# Interface mutations in a minibinder against a KfrB domain-containing protein

The starting design is a 66-residue, three-helix minibinder directed at a bacterial KfrB domain-containing protein.

Target sequence: MKQRVLVMNGQRLLQNEQGGQWATSKVDKAGVIKPGIYDIYLAGDADKAKTYAGVIVHADGVSVYQQVGKTLIKHAASDFAKVPGTGIDTSVSYEDGQAHSSSASVKQGRKLSR

Starting binder sequence: QSPEEREVARAFRSMLRDMAVIEPGSEAAERANKRLYRAYVRAGRSDPDEFNALMMRLQQEFEAQQ

Computed backbone of the complex, before any changes:
Amino acid sequence: MKQRVLVMNGQRLLQNEQGGQWATSKVDKAGVIKPGIYDIYLAGDADKAKTYAGVIVHADGVSVYQQVGKTLIKHAASDFAKVPGTGIDTSVSYEDGQAHSSSASVKQGRKLSR
Amino acid sequence: QSPEEREVARAFRSMLRDMAVIEPGSEAAERANKRLYRAYVRAGRSDPDEFNALMMRLQQEFEAQQ
């Protein structure tokens, strides 16, 4: 059974395909996920030698799916001590096979504030 | 079905068709989404939950026609 995520108007729709038709099984807020169709069933497995930065488009008890540039990356949920939240820009890296996530930072401008 | 509701259905159908072949998160995907939202607002529908319910129903209707 294939899964995808449709994002529109700030809403995230988790969809499953059965019999050639897509049906929505869950609706929640998109967070910072941009509009579009994210075919998470086609996600490629993470290379644990790399660090990935991008928005988490879906996470469940088995997998964490991340949009990194033009590519969907699938991480094993069991590699995290705590699964990252959906709809959040996230940086994922691996140390000794364990995944570590943090909010992806946007560099501040050159001005410093107290 | 009012003319405004027909416009919303047309915009939604068009958006699904376009998003199936364009990169998610691209400017094109954002423009398709904005066009749908504007049609929805013109139809006098400003409630996000009502919007989502309408879109879910429209998707089921379009999929049944495939």

All structures and outcomes described here are computed, and none has been tested experimentally.

Binder helix 1 lays hydrophobic side chains against target Leu6, Met8 and the Pro35–Ile37 segment. The following loop runs along target Pro35–Tyr38 and reaches target Lys70. Helix 2 meets target Met8, Asn9 and Pro35, while helix 3 extends from target Met8 and Asn9 across the strands to Gln21 and Trp22. Each round mutates the binder and is compared with its parent, the best design so far. Mutations carry forward only where stated.

## The binder loop and its neighboring helices

Round 1 tests Glu23→Asp/Pro24→Leu. Binder Glu23 forms a salt bridge with target Lys70, and binder Pro24 rests on target Gly36, Ile37 and Tyr38. The predicted change in binding is a large decrease. The variant cannot be placed reliably on the target, possibly because the loop needs proline's rigidity or glutamate's reach.

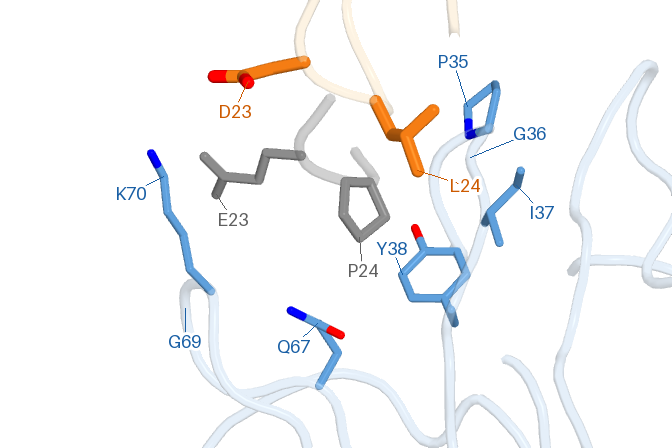
Pro24→Leu and Glu23→Asp are shown near target Gly36, Tyr38 and Lys70, with old side chains gray, new ones orange and target residues blue. Here and below, any dashes link polar atoms that lie close in one sampled model; the text goes by what most predictions agree on, which may be fewer bonds.

Round 2, Pro24→Tyr/Tyr37→Thr, replaces the same proline and a helix 2 tyrosine lying against target Asn9. With these mutations, binding is expected to be far poorer. Again no dependable arrangement emerges, which casts suspicion on the shared loss of proline without isolating it.

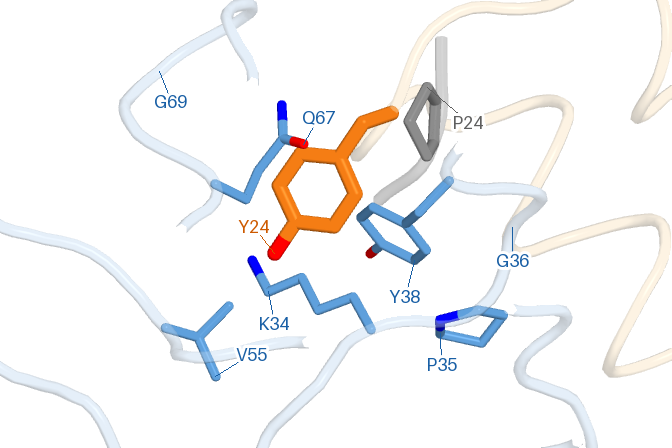
Pro24→Tyr is overlaid on the earlier pose, near target Pro35, Gly36 and Tyr38.

Round 3 introduces Met19→Phe/Phe51→Arg/Met56→Leu. Binder Met19 covers target Pro35–Ile37, binder Phe51 contacts target Met8 and Asn9, and binder Met56 grazes target Leu13, Thr24 and Val27. For this variant, the computed strength of binding grows, and all three mutations carry forward. Binder Phe19 keeps the methionine's contacts and adds target Leu6, while binder Leu56 settles on target Leu13 and Val27. Binder Arg51 has no stable partner, and binder Tyr37 eases away from target Asn9. Fuller hydrophobic packing at positions 19 and 56 plausibly outweighs these losses.

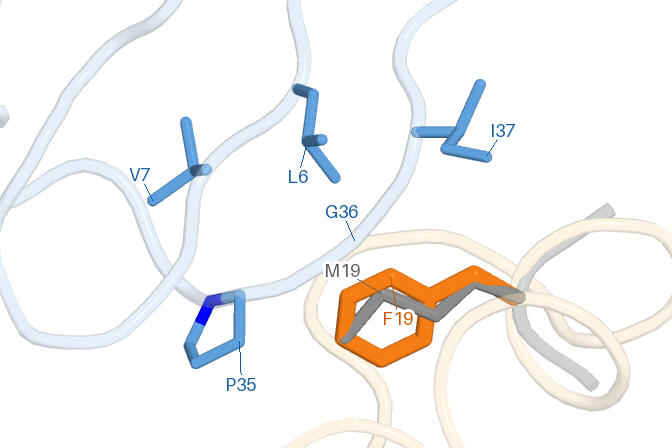
Met19→Phe is shown with target Leu6, Pro35, Gly36 and Ile37.

Round 4 tests Met15→Val/Gly25→Phe. Binder Met15 touches target Met8, and binder Gly25 shares a backbone hydrogen bond with target Pro35. Predicted affinity is sharply down. The valine still touches target Met8, and the phenylalanine reaches target Lys34 and Gln67, but the backbone bond disappears. Binder Pro24 also loses target Gly36, suggesting that the bulky ring displaces the loop.

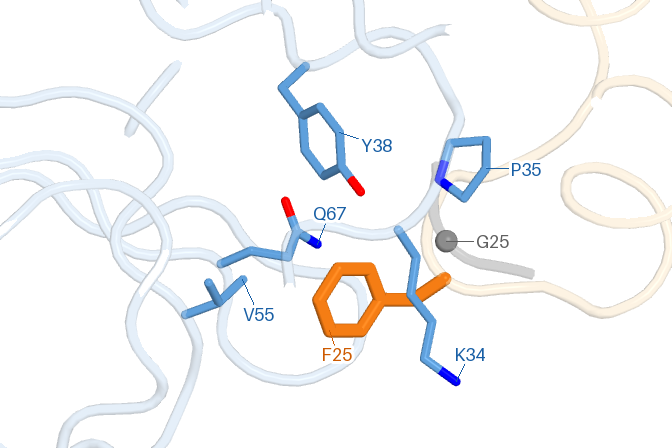
Gly25→Phe is shown with target Lys34, Pro35 and Gln67.

Round 5, Pro24→Tyr/Tyr40→Asp/Met55→Trp, changes the loop proline, a tyrosine against target Asn9, and a methionine against target Met8, Asn9 and Gln11. Modelled binding shows a large decrease. No trustworthy complex is obtained, as with the earlier proline substitutions, although the added charge or the large tryptophan could also contribute.

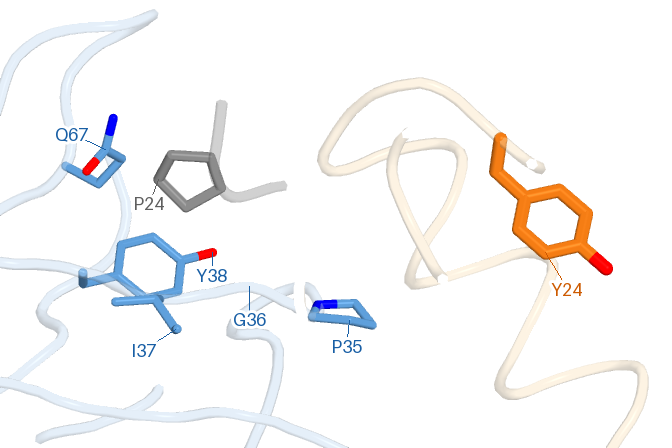
Pro24→Tyr is superimposed on the earlier pose, beside target Gly36, Ile37 and Tyr38.

## Contacts around target Met8, Pro35 and Trp22

Round 6 makes Met15→Arg/Ala20→Ser/Tyr37→His. The methionine lies on target Met8, while the alanine and tyrosine only brush target Ile37 and Asn9, respectively. Binding is predicted to be much poorer. Binder His37 hydrogen-bonds to target Asn9, but binder Asn33 loses its bond to that side chain, and binder Arg15 has no lasting contact. A charged residue probably suits the nonpolar target Met8 poorly.

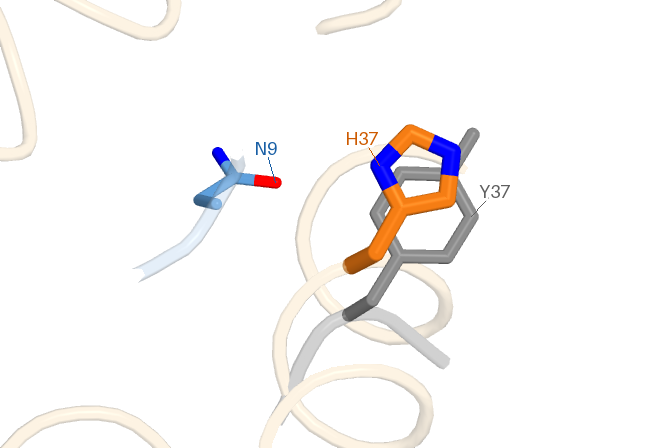
Tyr37→His is shown beside target Asn9.

Round 7 tests Phe12→Ser/Glu63→His. Binder Phe12 contacts target Met8. Binder Glu63 pairs with target Arg4, and both packs against and hydrogen-bonds to target Gln21 and Trp22. The predicted strength of binding shrinks. The serine makes no stable contact and the histidine retains only packing on target Trp22, so lost hydrophobic cover and lost polar anchoring are both plausible causes.

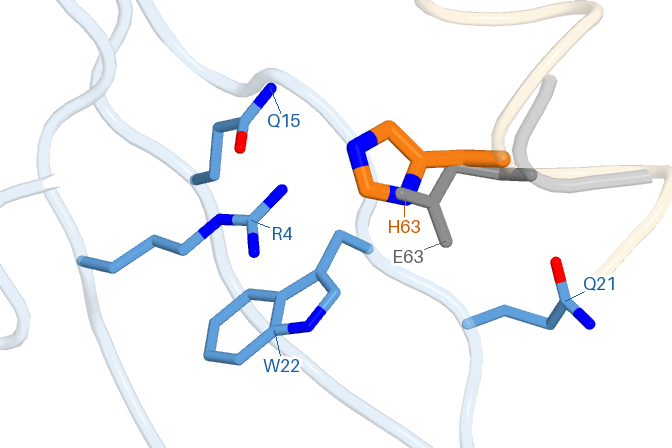
Glu63→His is shown with target Arg4, Gln21 and Trp22.

Round 8, Phe12→Arg/Phe19→Ser/Ala64→Gln, replaces the ring on target Met8, the ring spanning target Leu6 and Pro35–Ile37, and an alanine skimming target Gln21. Computed affinity falls steeply. The binder has no reliable placement, probably because polar residues replace much of the hydrophobic face of helix 1.

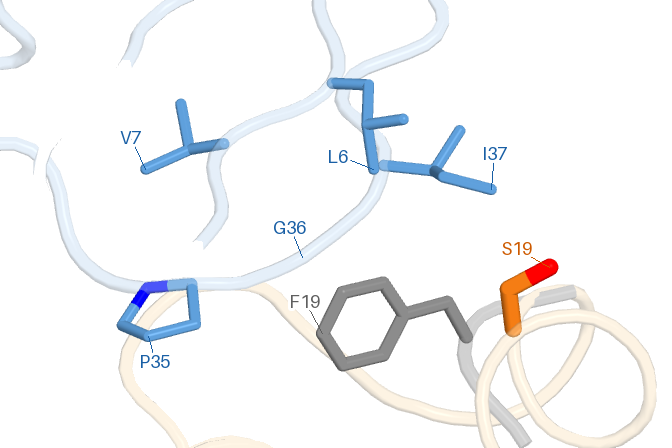
Phe19→Ser is overlaid on the earlier pose, near target Leu6, Pro35 and Ile37.

Round 9 introduces Gly25→Ser/Ala64→Gly, at the backbone bond to target Pro35 and the light contact with target Gln21. The predicted effect is a decrease in binding. Binder Ser25 keeps the bond and touches target Lys34, whereas binder Gly64 has no steady partner and binder Glu63 loses its bond to the target Trp22 backbone. Glycine may loosen the end of helix 3, or serine may strain the loop.

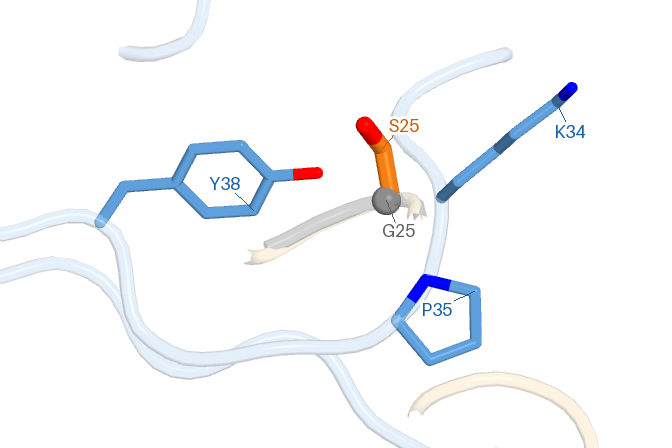
Gly25→Ser is shown with target Lys34, Pro35 and Tyr38.

## Helices 2 and 3 at target Asn9

Round 10 tests Asn33→His/Phe62→Tyr. Binder Asn33 sits against target Met8 and Pro35 and hydrogen-bonds to both backbone and side chain of target Asn9. Binder Phe62 has no consistent target contact. Binding is expected to be better, and both mutations carry forward. Binder His33 keeps the packing and the backbone bond, while binder Arg51 and Asn52 now bond to the target Asn9 side chain. This rearranged network may explain the gain, although binder Tyr62, still without a target partner, could act indirectly.

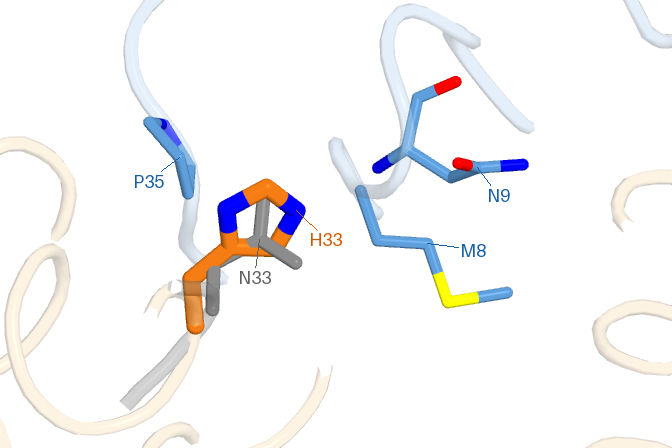
Asn33→His is shown with target Met8, Asn9 and Pro35.

Round 11 makes Glu30→Leu/Asn52→Ala/Tyr62→Phe. The glutamate grazes target Lys34 and Pro35, the asparagine bonds to target Asn9 and touches target Gln11, and the tyrosine lies off the interface. The modelled strength of binding shrinks. Binder Leu30 gains packing on target Pro35, but binder Ala52 cannot supply the side-chain hydrogen bond. Helix 3 also loses polar links to target Arg4, Gln15 and Gln21, suggesting that it shifts.

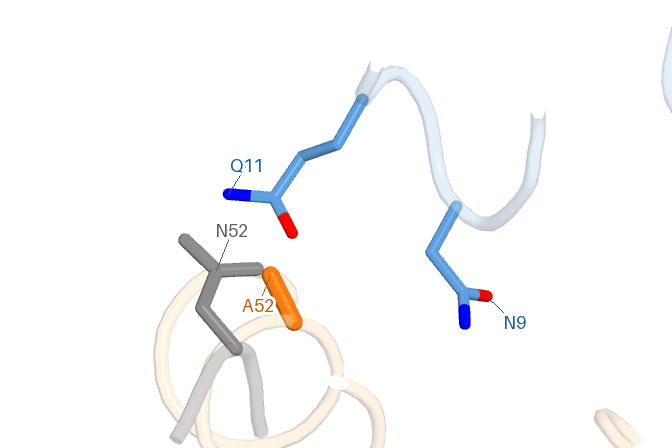
Asn52→Ala is shown with target Asn9 and Gln11.

Round 12, Ala29→Ser/His33→Asp/Arg51→Tyr, alters a faint contact with target Pro35 and two hydrogen-bond partners of target Asn9. Predicted affinity is down. The serine and aspartate preserve their predecessors' contacts, but the tyrosine only leans on target Asn9, and binder Asn52 loses its bond there too. Weakening of this network is a likely cause.

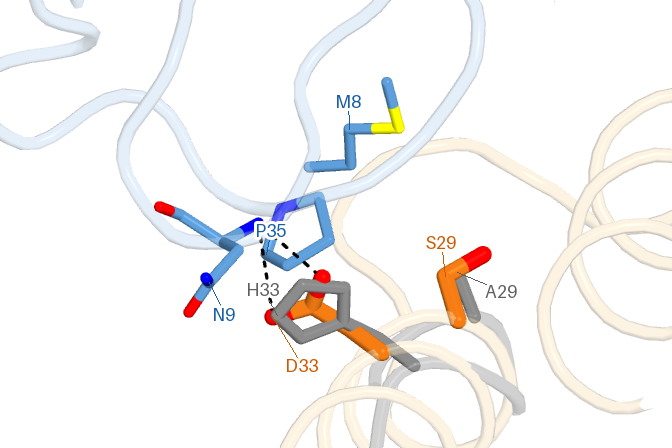
His33→Asp and Ala29→Ser are shown with target Met8, Asn9 and Pro35.

Round 13 tests Phe19→Met/His33→Asn/Asn52→Gln, changing the ring that reaches target Leu6 and two residues bonded to target Asn9. Computed binding decreases. Binder Asn33 regains its bond to the target Asn9 side chain, but binder Gln52 bonds to target Gln11 instead, and binder Arg51 disengages. Binder Met19 misses target Leu6. The result is consistent with both the ring and the network being useful.

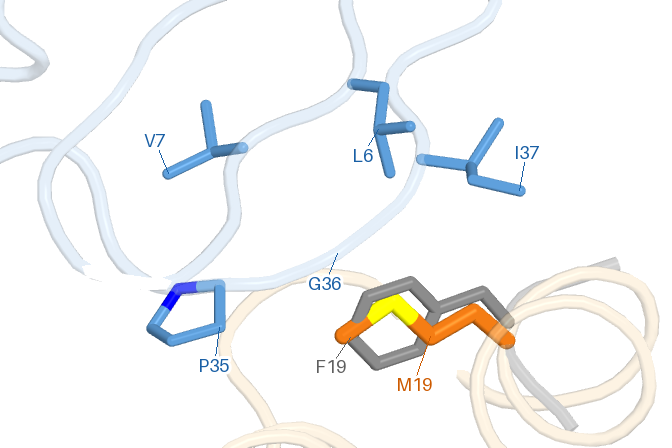
Phe19→Met is shown with target Leu6, Pro35 and Ile37.

## Helix 3 and the loop along the target strands

Round 14 introduces Pro24→Val/Gly25→Gln/Gln59→Asn. The two loop residues lie along target Pro35–Tyr38, while binder Gln59 touches target Leu6 and bonds to target Gln15. Binding is predicted to be far poorer. No dependable pose remains to interpret, but a reshaped loop or the shorter amide at position 59 could be responsible.

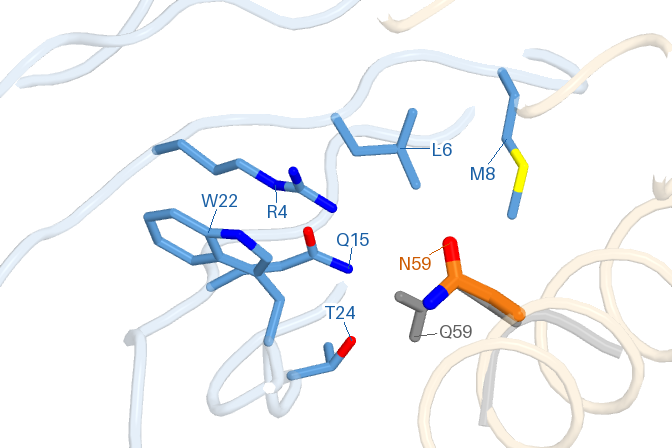
Gln59→Asn is overlaid on the earlier pose, near target Leu6, Gln15 and Trp22.

Round 15, Asn52→Asp/Glu63→Leu, replaces the asparagine bonded to target Asn9 and the glutamate engaging target Arg4, Gln21 and Trp22. The computed strength of binding shrinks greatly. Both new side chains make only glancing contacts, and binder Arg51 and Gln59 lose their hydrogen bonds. Leucine cannot form a salt bridge and aspartate lacks the amide donor, so helix 3 probably loosens at both ends.

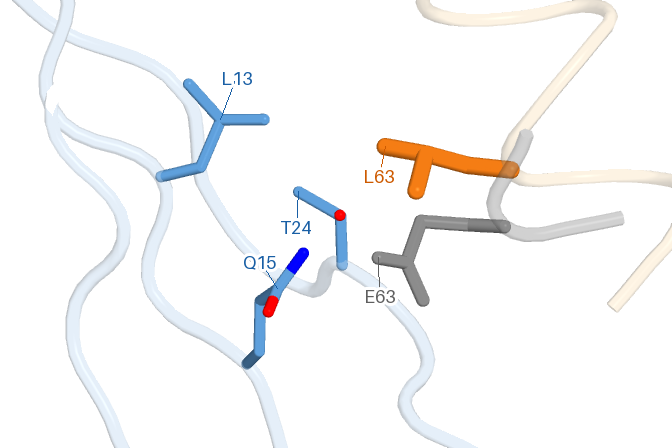
Glu63→Leu is shown near target Leu13, Gln15 and Thr24, with the old binder laid onto the new pose.

Round 16 tests Ala20→Ile/Met55→Leu. The alanine brushes target Ile37, and the methionine contacts target Met8 and Asn9. Modelled affinity is down. Binder Ile20 adds no packing, and binder Leu55 keeps only target Asn9. The long, flexible methionine may fit against target Met8 better than branched leucine.

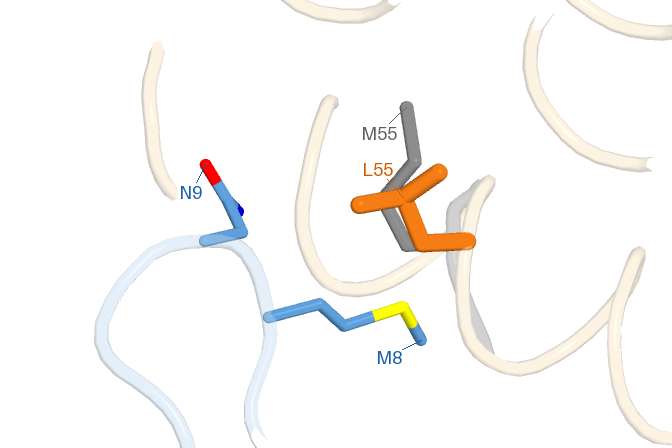
Met55→Leu is shown with target Met8 and Asn9.

Round 17 makes Met55→Asp/Gln59→Lys, replacing that methionine and the glutamine at target Leu6 and Gln15. The predicted decrease in binding is large. Binder Asp55 retains the packing and adds a bond to target Asn9, but binder Lys59 moves to target Leu13, and binder Glu63 loses its bonds to target Gln21 and Trp22. These losses, and the cost of placing a charge against target Met8, may outweigh the new bond.

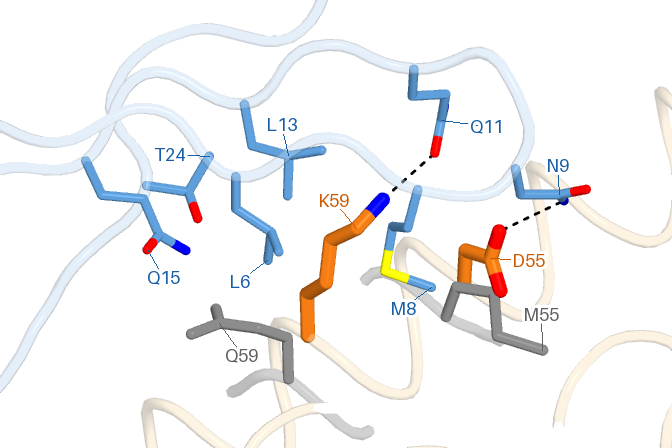
Gln59→Lys and Met55→Asp are shown with target Met8, Asn9, Leu13 and Gln15.

Round 18, Glu23→Trp/Pro24→Val/Glu30→Phe, changes the residues on target Lys70 and Gly36–Tyr38, plus one skimming target Lys34 and Pro35. Binding is expected to be much poorer. The placement is uncertain, as in every variant lacking binder Pro24, which suggests that its ring holds the loop in shape.

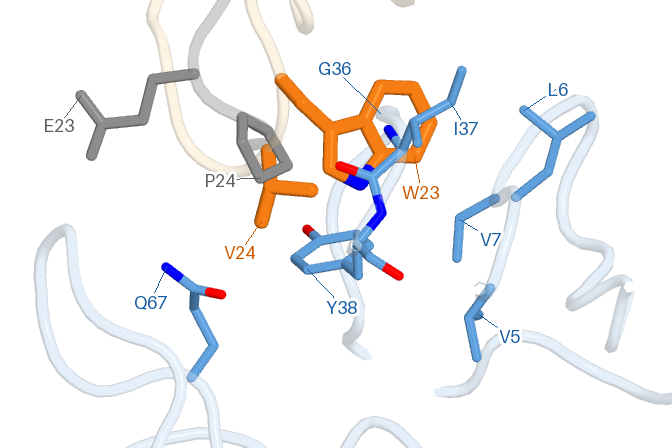
Pro24→Val and Glu23→Trp are overlaid on the earlier pose, near target Gly36, Ile37 and Tyr38.

Round 19 tests Met15→Glu/Ala20→Gly/Gly25→Asp. The original residues respectively cover target Met8, graze target Ile37 and bond to the target Pro35 backbone. The predicted strength of binding shrinks sharply. No reliable complex emerges. Charge on the hydrophobic face, a less stable helix 1 and a distorted loop are all possible causes.

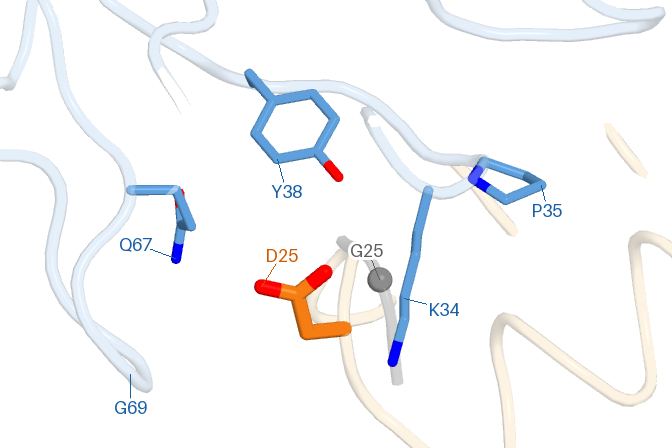
Gly25→Asp is superimposed on the earlier pose, near target Lys34, Pro35 and Tyr38.

## The whole interface

The best design overall combines Met19→Phe/Phe51→Arg/Met56→Leu from round 3 with Asn33→His/Phe62→Tyr from round 10. It is predicted to bind far better than the starting design, and its interface is modelled with confidence.

Final binder sequence: QSPEEREVARAFRSMLRDFAVIEPGSEAAERAHKRLYRAYVRAGRSDPDERNALMLRLQQEYEAQQ

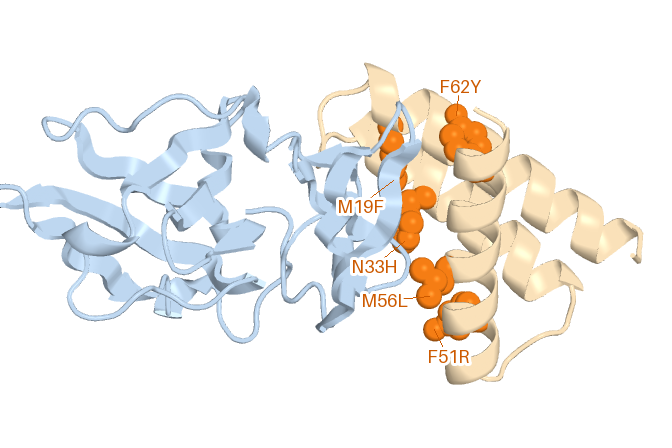
The final complex is shown with the target pale blue, the binder pale orange and side chains that differ from the start as orange spheres.

Because every round changes several residues, preferences at single positions remain inferences. The predictions favor a hydrophobic center, with binder Phe12, Met15 and Met55 around target Met8, binder Leu16 on target Leu6, and binder Leu56 on target Leu13. An aromatic ring at binder position 19 bridges target Leu6 and Pro35–Ile37. Beside this center, they favor a Pro24–Gly25 binder loop lying close along target Pro35–Tyr38 and held by a backbone hydrogen bond.

The favored polar contacts are binder His33, Arg51 and Asn52 around target Asn9, binder Gln59 at target Gln15, and an acidic Glu63 on the binder reaching target Arg4, Gln21 and Trp22. The predictions disfavor replacing the loop proline or glycine, putting charged or small polar residues on the hydrophobic face, and giving up the hydrogen bonds and salt bridge that hold helix 3 against the target.